# A nanobody against a Rahnella stress tolerance protein

Target, a NirD/YgiW/YdeI family protein or one domain of it: MVKKSALLIMLFPMFALANHSHTREVTVAQAKTLRDDARVMLTGKIISYAGDDDRYWFQDSTGKIRIDVDDDDDDDERRLIGKTVHIIGDVDKDDGRVEIDVDHVVVGN

Starting nanobody: DVQLQASGGGSVQAGGSLRLSCVASQNGFSKYVMGWYRQVPGSQRERVALIAGSFIDYAGSVEGRFTISRDNAKNSIYLQMNNLKPEDSAVYYCRALRPDVYWGQGTQVTVSS

Folding the sequences together gives this model.
Amino acid sequence: MVKKSALLIMLFPMFALANHSHTREVTVAQAKTLRDDARVMLTGKIISYAGDDDRYWFQDSTGKIRIDVDDDDDDDERRLIGKTVHIIGDVDKDDGRVEIDVDHVVVGN
Amino acid sequence: DVQLQASGGGSVQAGGSLRLSCVASQNGFSKYVMGWYRQVPGSQRERVALIAGSFIDYAGSVEGRFTISRDNAKNSIYLQMNNLKPEDSAVYYCRALRPDVYWGQGTQVTVSS
């Protein structure tokens, strides 16, 4: 005699559990202590290229961090070098490296 | 220096609405990072809303109830506050960032149950 087991399928309504992210205004030093994918805003200067692609060194009074700038349709990224900017993006921790994946840049001066 | 003038505070019952305004004195307003902050006595100021170019962000406690907007022609930002709760009672400040920080004078919001 074979008993049939009832399969309970639990469906969680993923669309009803939205977590709102809060962008944290932080320094470079603070950003390096945050979790992967933390949403941040930093203010500082883009000082030079930091390798290949769209990566730059970003500096404030607390240190330097590498940033990966998403392509801005209207801005030439080379024009950002030497500028004070506000950057908004996510902390990216990978293989012991910490950088910011930047999706918004506002030039301050 | 940037001068910021905030207005629109007042007293309202829970569930009510208020609209705050902040007018900036300088040209180039579109390049400022603007925000609304609030403070209760004994606590640090907390950010309520941020607007930076096309980017907008809210504190989790106000999301869905508050709306920040900007009118660059009037050098102004606004905070529409709906479904107000007693916990929203605070002095509200506007802030401009480019790259120096400028604060407006506060406007009191009081929400009674």

The site spans target strands carrying Arg39, Met41, Thr43, His86, Ile88, His104 and Val106, along with loop residues Ser21 to Glu25 and the terminal Gly108 and Asn109. Numbering is sequential along each chain, with no antibody scheme. Substitutions are always in the nanobody, and the residues they touch belong to the target.

All structures and outcomes here are computed, and none has been checked by experiment. Each trial builds on the best design so far and is compared with it.

## Around CDR2

Problem 1. Leu50 rests on target Met41, Tyr58 grazes Ser21 and His22, and Arg95 forms a salt bridge with Glu25. What follows from Leu50 to Phe, Tyr58 to Trp and Arg95 to Met?

Solution. The variant is predicted to bind much more weakly and has no reliable placement. Methionine cannot keep the salt bridge, and the larger rings may crowd the interface, but these effects cannot be separated.

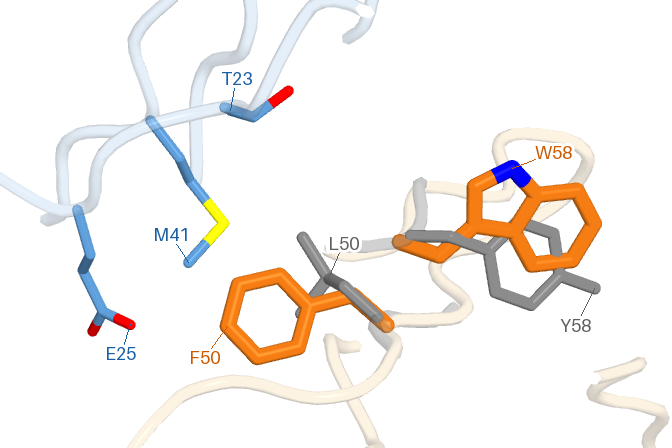
Leu50 to Phe and Tyr58 to Trp, overlaid on the earlier pose near Thr23, Glu25 and Met41, with old side chains gray, new ones orange and target residues blue. These views use one predicted model apiece and draw its polar contacts as dashes; the description keeps to bonds found in a majority of the models.

Problem 2. Ala52 lightly touches target Ile88 and Val106. What does Ala52 to Leu do?

Solution. Predicted binding is far weaker, with no dependable pose. Leucine suits these hydrophobic neighbors chemically, so lack of room is the likely obstacle.

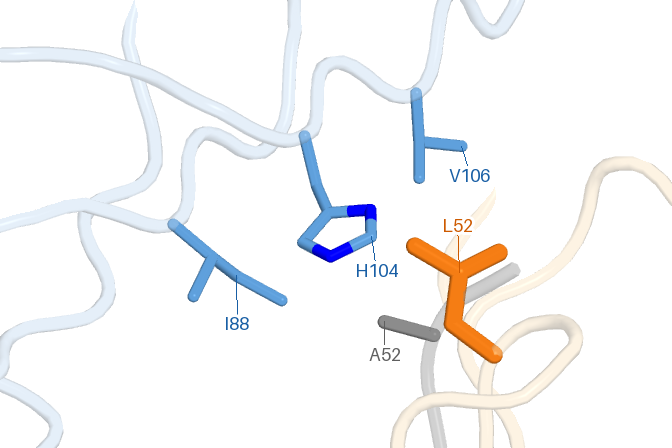
Ala52 to Leu beside target Ile88, His104 and Val106.

Problem 3. Asp57 lies against target His22 and Thr23, hydrogen bonding to Thr23 and its backbone. How does Asp57 to Glu fare?

Solution. It is predicted to bind more tightly, and Glu57 is carried forward. The contacts are unchanged and do not explain the gain, though a longer side chain may place the carboxylate more comfortably.

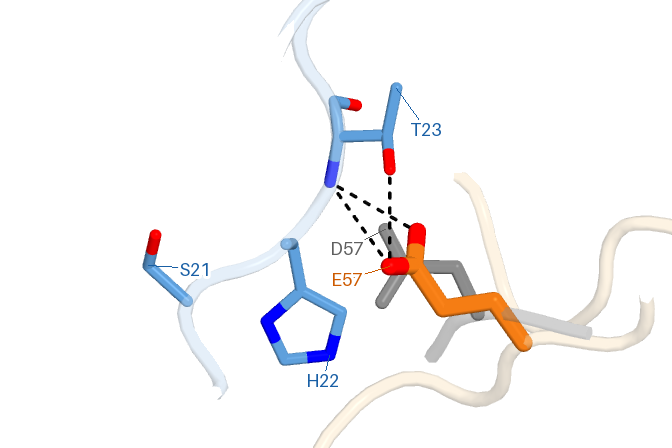
Asp57 to Glu beside target Ser21, His22 and Thr23.

Problem 4. Gly53 just brushes target Val106. What happens with Gly53 to Met?

Solution. The nanobody is predicted to bind far more weakly, and its position becomes uncertain. The loop may need glycine's small size or backbone freedom.

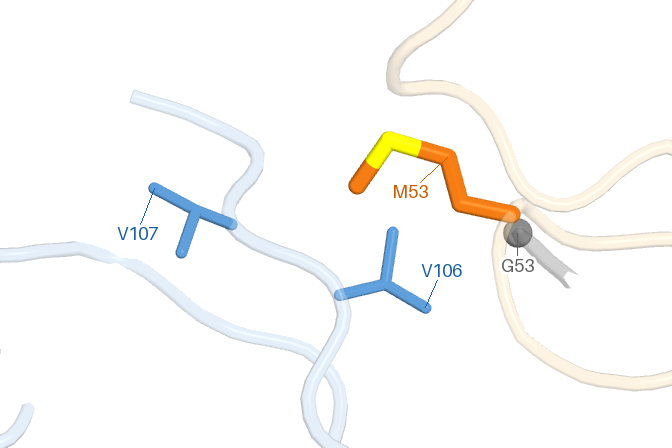
Gly53 to Met, overlaid on the earlier pose near target Val106 and Val107.

## The loops facing His86, Ile88 and His104

Problem 5. Ser54 hydrogen bonds to target Asp73, Phe55 sits on Ile88 and His104, and Leu97 leans on His86. What comes of Ser54 to Thr, Phe55 to Ile and Leu97 to Phe?

Solution. Binding is predicted to weaken greatly, and no convincing pose emerges. Removing a flat ring at 55 or adding one at 97 could spoil the fit.

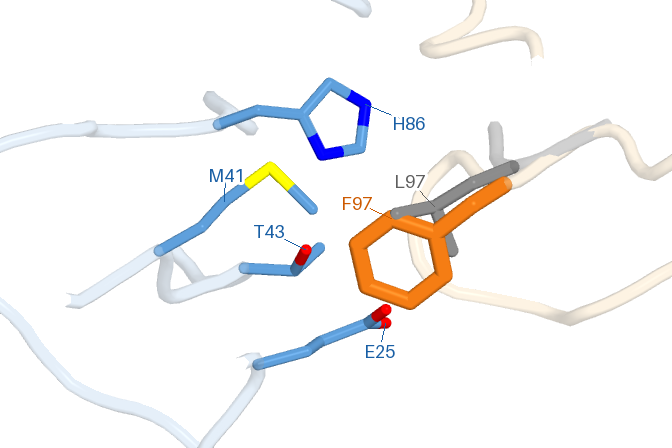
Leu97 to Phe, overlaid on the earlier pose near target Glu25, Met41, Thr43 and His86.

Problem 6. Lys31 has no steady partner, Ser54 bonds to target Asp73, and Phe55 covers Ile88 and His104. What about Lys31 to Arg, Ser54 to Lys and Phe55 to Tyr?

Solution. Tighter binding is predicted, and all three are kept. Tyr55 retains the ring's packing and adds hydrogen bonds to Thr23 and Arg39. Arg31 grazes Val106 and Asn109, while Lys54 gives up Asp73 and brushes His104. The new hydroxyl is a plausible contributor, although it is not tested alone.

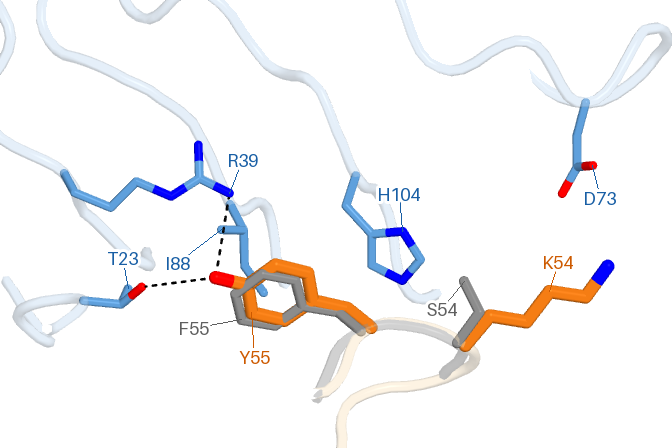
Phe55 to Tyr and Ser54 to Lys, with target Thr23, Arg39, Asp73, Ile88 and His104.

Problem 7. Tyr55 both packs and hydrogen bonds, Ala59 has no steady contact, and Pro99 skims target Thr43 and His86. How do Tyr55 to His, Ala59 to Val and Pro99 to Leu fare?

Solution. This combination is predicted to bind much more weakly, without a settled pose. Histidine may be too short to replace tyrosine, and losing proline may loosen CDR3.

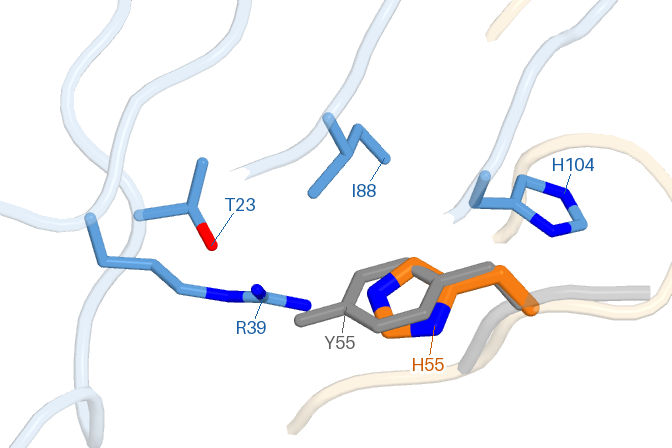
Tyr55 to His, overlaid on the earlier pose near target Thr23, Arg39, Ile88 and His104.

Problem 8. Lys54 brushes target His104, Leu97 rests on His86, and Arg98 grazes His86 and Asn109. What results from Lys54 to Ser, Leu97 to Glu and Arg98 to Asn?

Solution. Predicted binding falls steeply. Ser54 still brushes His104, and Asn98 meets Gly108 and bonds to the Asn109 backbone. Glu97 keeps the His86 contact and bonds to Thr43, but lies close to target Glu25. Repulsion between the two acids may outweigh the added hydrogen bonds.

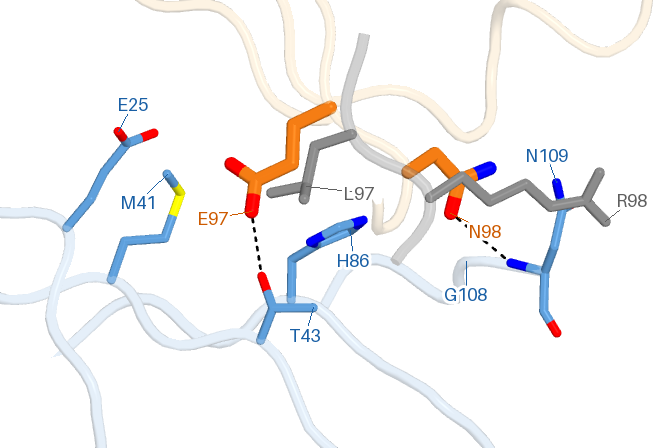
Leu97 to Glu and Arg98 to Asn, with target Glu25, Met41, Thr43, His86, Gly108 and Asn109.

Problem 9. Tyr55 bonds to target Thr23 and Arg39 while lying on Ile88 and His104. What is the effect of Tyr55 to Gln?

Solution. Alone, this substitution makes predicted binding far weaker and the pose unreliable. Glutamine can hydrogen bond too, which suggests that tyrosine's ring and reach matter.

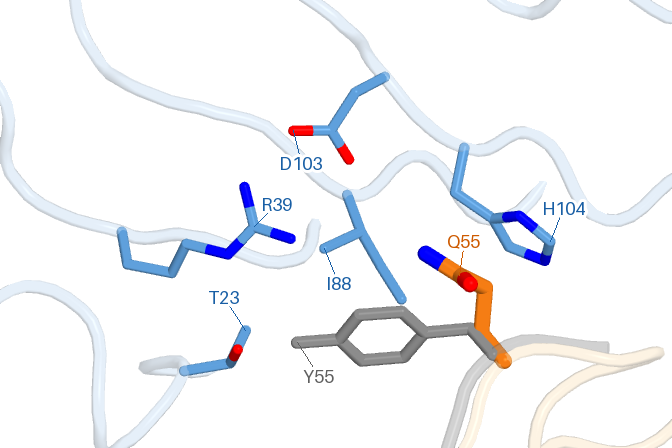
Tyr55 to Gln, overlaid on the earlier pose near target Thr23, Arg39, Ile88, Asp103 and His104.

## CDR1, CDR3 and the loop between them

Problem 10. Phe29 and Ser30 lack steady target contacts, and Arg98 only skims His86 and Asn109. What do Phe29 to Leu, Ser30 to Asp and Arg98 to Asp bring?

Solution. The design is predicted to bind more tightly and becomes the best design so far. Leu29 has no steady partner, and Asp30 grazes Val106. Asp98 nestles against His86, Gly108 and Asn109, hydrogen bonding to His86, Asn109 and the Asn109 backbone. Arg31 now also packs against Asn109 and bonds to it. This network probably helps, though the three substitutions share the credit.

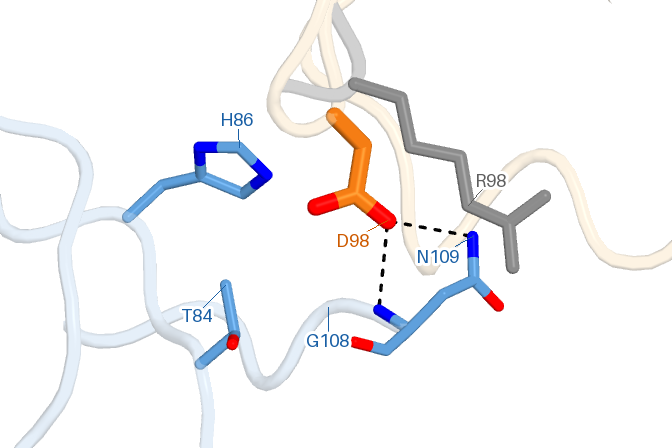
Arg98 to Asp beside target Thr84, His86, Gly108 and Asn109.

Problem 11. Val33 sits on target Met41 and His86, Tyr55 links Thr23 with Ile88 and His104, and Arg95 pairs with Glu25. What follows from Val33 to Gln, Tyr55 to Ser and Arg95 to His?

Solution. Much weaker binding is predicted, with no trustworthy pose. A hydrophobic contact, an aromatic ring and a salt bridge are all put at risk, and any could be responsible.

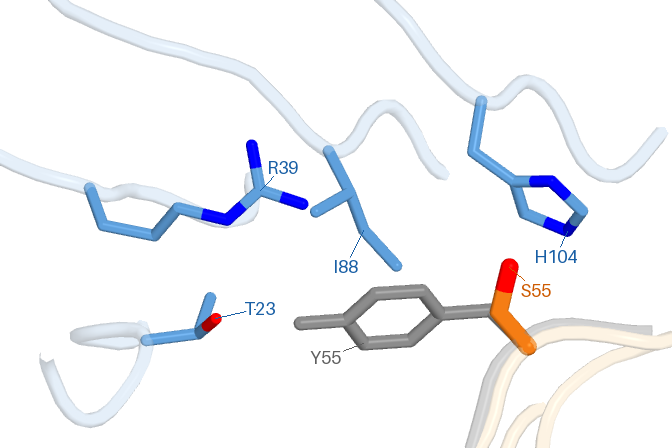
Tyr55 to Ser, overlaid on the earlier pose near target Thr23, Arg39, Ile88 and His104.

Problem 12. Tyr55 and Glu57 both hydrogen bond to target Thr23, and Leu97 touches His86. How do Tyr55 to Leu, Glu57 to Ile and Leu97 to Pro fare?

Solution. The variant is predicted to bind far more weakly and cannot be placed with confidence. Neither leucine nor isoleucine offers Thr23 a polar side chain, and proline may distort CDR3.

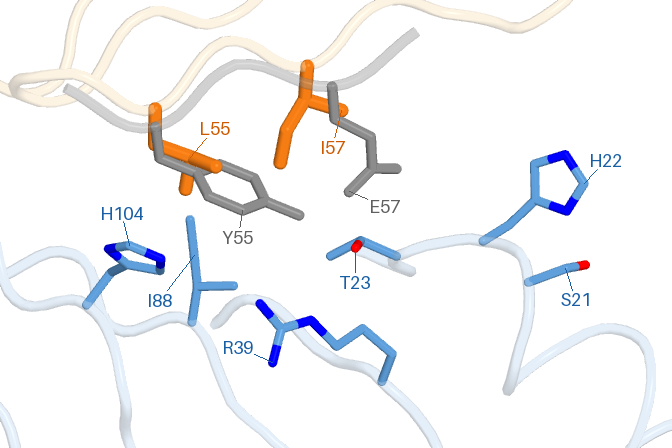
Tyr55 to Leu and Glu57 to Ile, with target Ser21, His22, Thr23, Arg39, Ile88 and His104.

Problem 13. Arg31 lies on target Gly108 and bonds to Asn109, Tyr32 grazes Asn109, and Tyr55 bonds to Thr23. What happens with Arg31 to Ile, Tyr32 to Met and Tyr55 to Leu?

Solution. Predicted binding weakens sharply. Ile31 keeps only Gly108, Met32 brushes Val106, and Leu55 packs on Ile88 and His104 without the Thr23 bond. Asp98, though unchanged, loses packing and a hydrogen bond with Asn109, suggesting that CDR1 helps organize this corner.

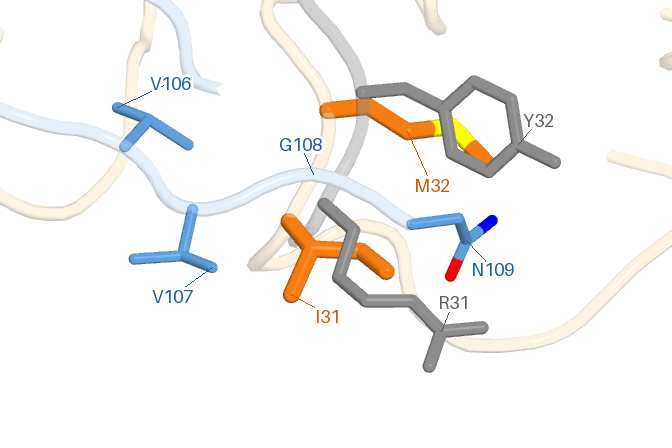
Arg31 to Ile and Tyr32 to Met beside target Val106, Val107, Gly108 and Asn109.

## CDR2 from Thr23 to Val106

Problem 14. Glu57 hydrogen bonds to target Thr23 and its backbone. What does Glu57 to His do?

Solution. The nanobody is predicted to bind much more weakly, and its pose is uncertain. Aspartate and glutamate both make these bonds, so a carboxylate seems to suit the site better than a ring.

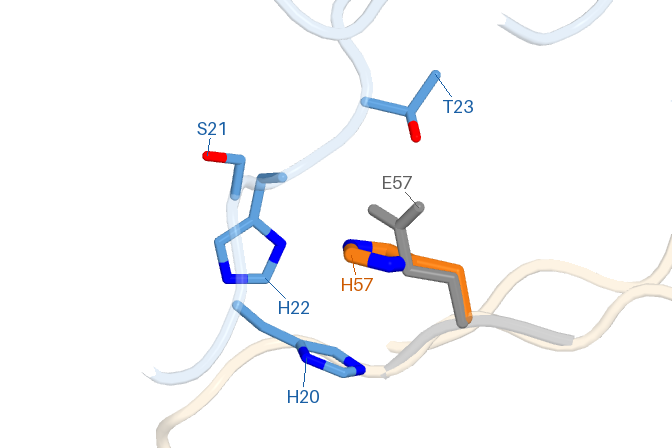
Glu57 to His, overlaid on the earlier pose near target His20, Ser21, His22 and Thr23.

Problem 15. Gly53 brushes target Val106, Tyr55 contacts Thr23, Ile88 and His104, and Leu97 rests on His86. What comes of Gly53 to Leu, Tyr55 to His and Leu97 to Glu?

Solution. Far weaker binding is predicted, with no clear pose. Bulk at 53, a shorter ring at 55 and an acid at 97 each echo an earlier setback, so none can be singled out.

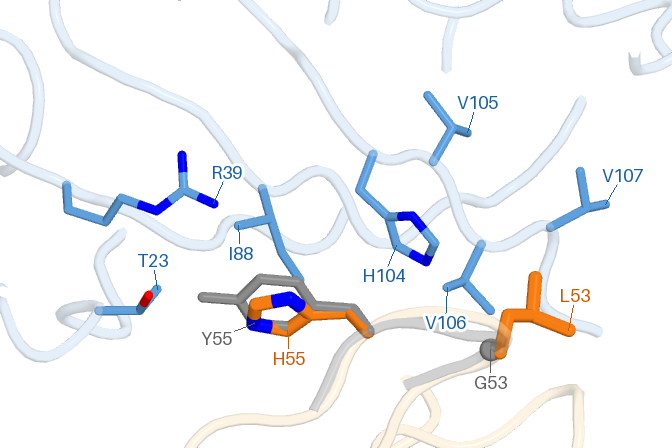
Tyr55 to His and Gly53 to Leu, overlaid on the earlier pose near target Thr23, Arg39, Ile88 and His104 to Val107.

Problem 16. Ala52 grazes target Ile88 and Val106, Tyr55 covers Ile88 and His104, and Tyr58 has no steady partner. What about Ala52 to Leu, Tyr55 to Val and Tyr58 to Ala?

Solution. Predicted binding drops greatly, again without a reliable placement. Leu52 was damaging alone, and shrinking the two tyrosines does not rescue it.

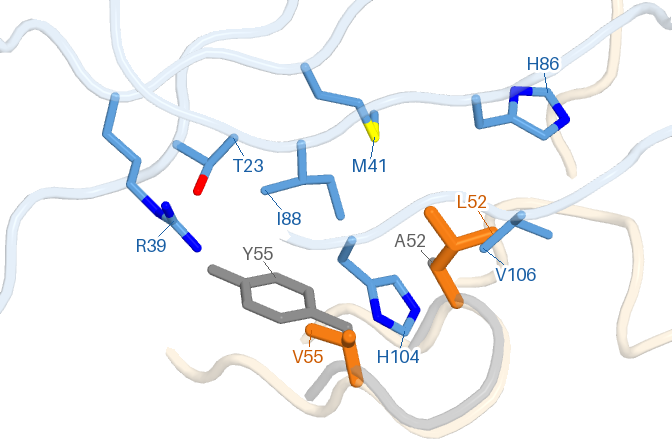
Tyr55 to Val and Ala52 to Leu, overlaid on the earlier pose near target Thr23, Arg39, Met41, His86, Ile88, His104 and Val106.

Problem 17. Lys54 now makes no steady target contact. How does Lys54 to Phe fare?

Solution. It is predicted to bind more weakly. Phe54 finds no steady partner either, so contacts do not explain the loss. An exposed position may simply prefer a polar residue.

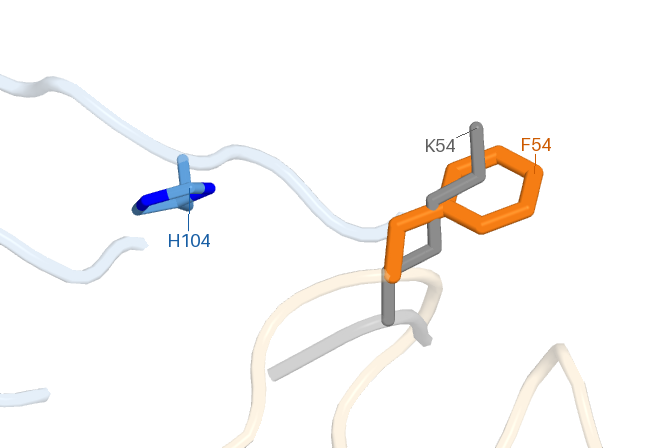
Lys54 to Phe near target His104.

## What the target wants

The best design overall comes from trial 10 and carries Leu29, Asp30, Arg31, Lys54, Tyr55, Glu57 and Asp98. It has a confidently modelled interface and is predicted to bind much more tightly than the starting nanobody.

Final sequence: DVQLQASGGGSVQAGGSLRLSCVASQNGLDRYVMGWYRQVPGSQRERVALIAGKYIEYAGSVEGRFTISRDNAKNSIYLQMNNLKPEDSAVYYCRALDPDVYWGQGTQVTVSS

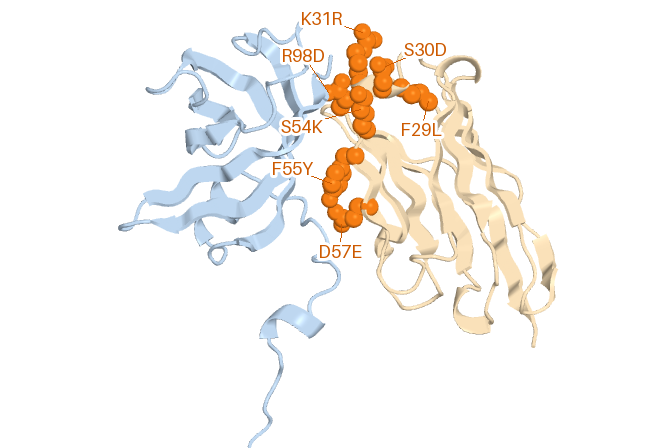
The final complex, with the target pale blue, the nanobody pale orange and side chains that differ from the start as orange spheres.

The predictions favor hydrophobic packing on the target's strands, with polar partners for the flanking loops. Binder Val33, Leu50 and Leu97 cover target Met41 and His86, while Tyr55 lays an aromatic ring on Ile88 and His104 and hydrogen bonds to Thr23. That threonine also takes bonds from framework Arg47 and from an acid at binder position 57, preferably glutamate. Binder Arg95 supplies a positive charge for target Glu25, and Arg31 and Asp98 give the target's C terminus hydrogen bonding partners.

The predictions argue against bulk at binder positions 52 and 53, phenylalanine at 54, glutamine at 55 and histidine at 57. Less certainly, because the evidence comes from combined substitutions, they discourage other small or aliphatic residues at 55, an acid at 97 near target Glu25, and the loss of Arg31 or Arg95.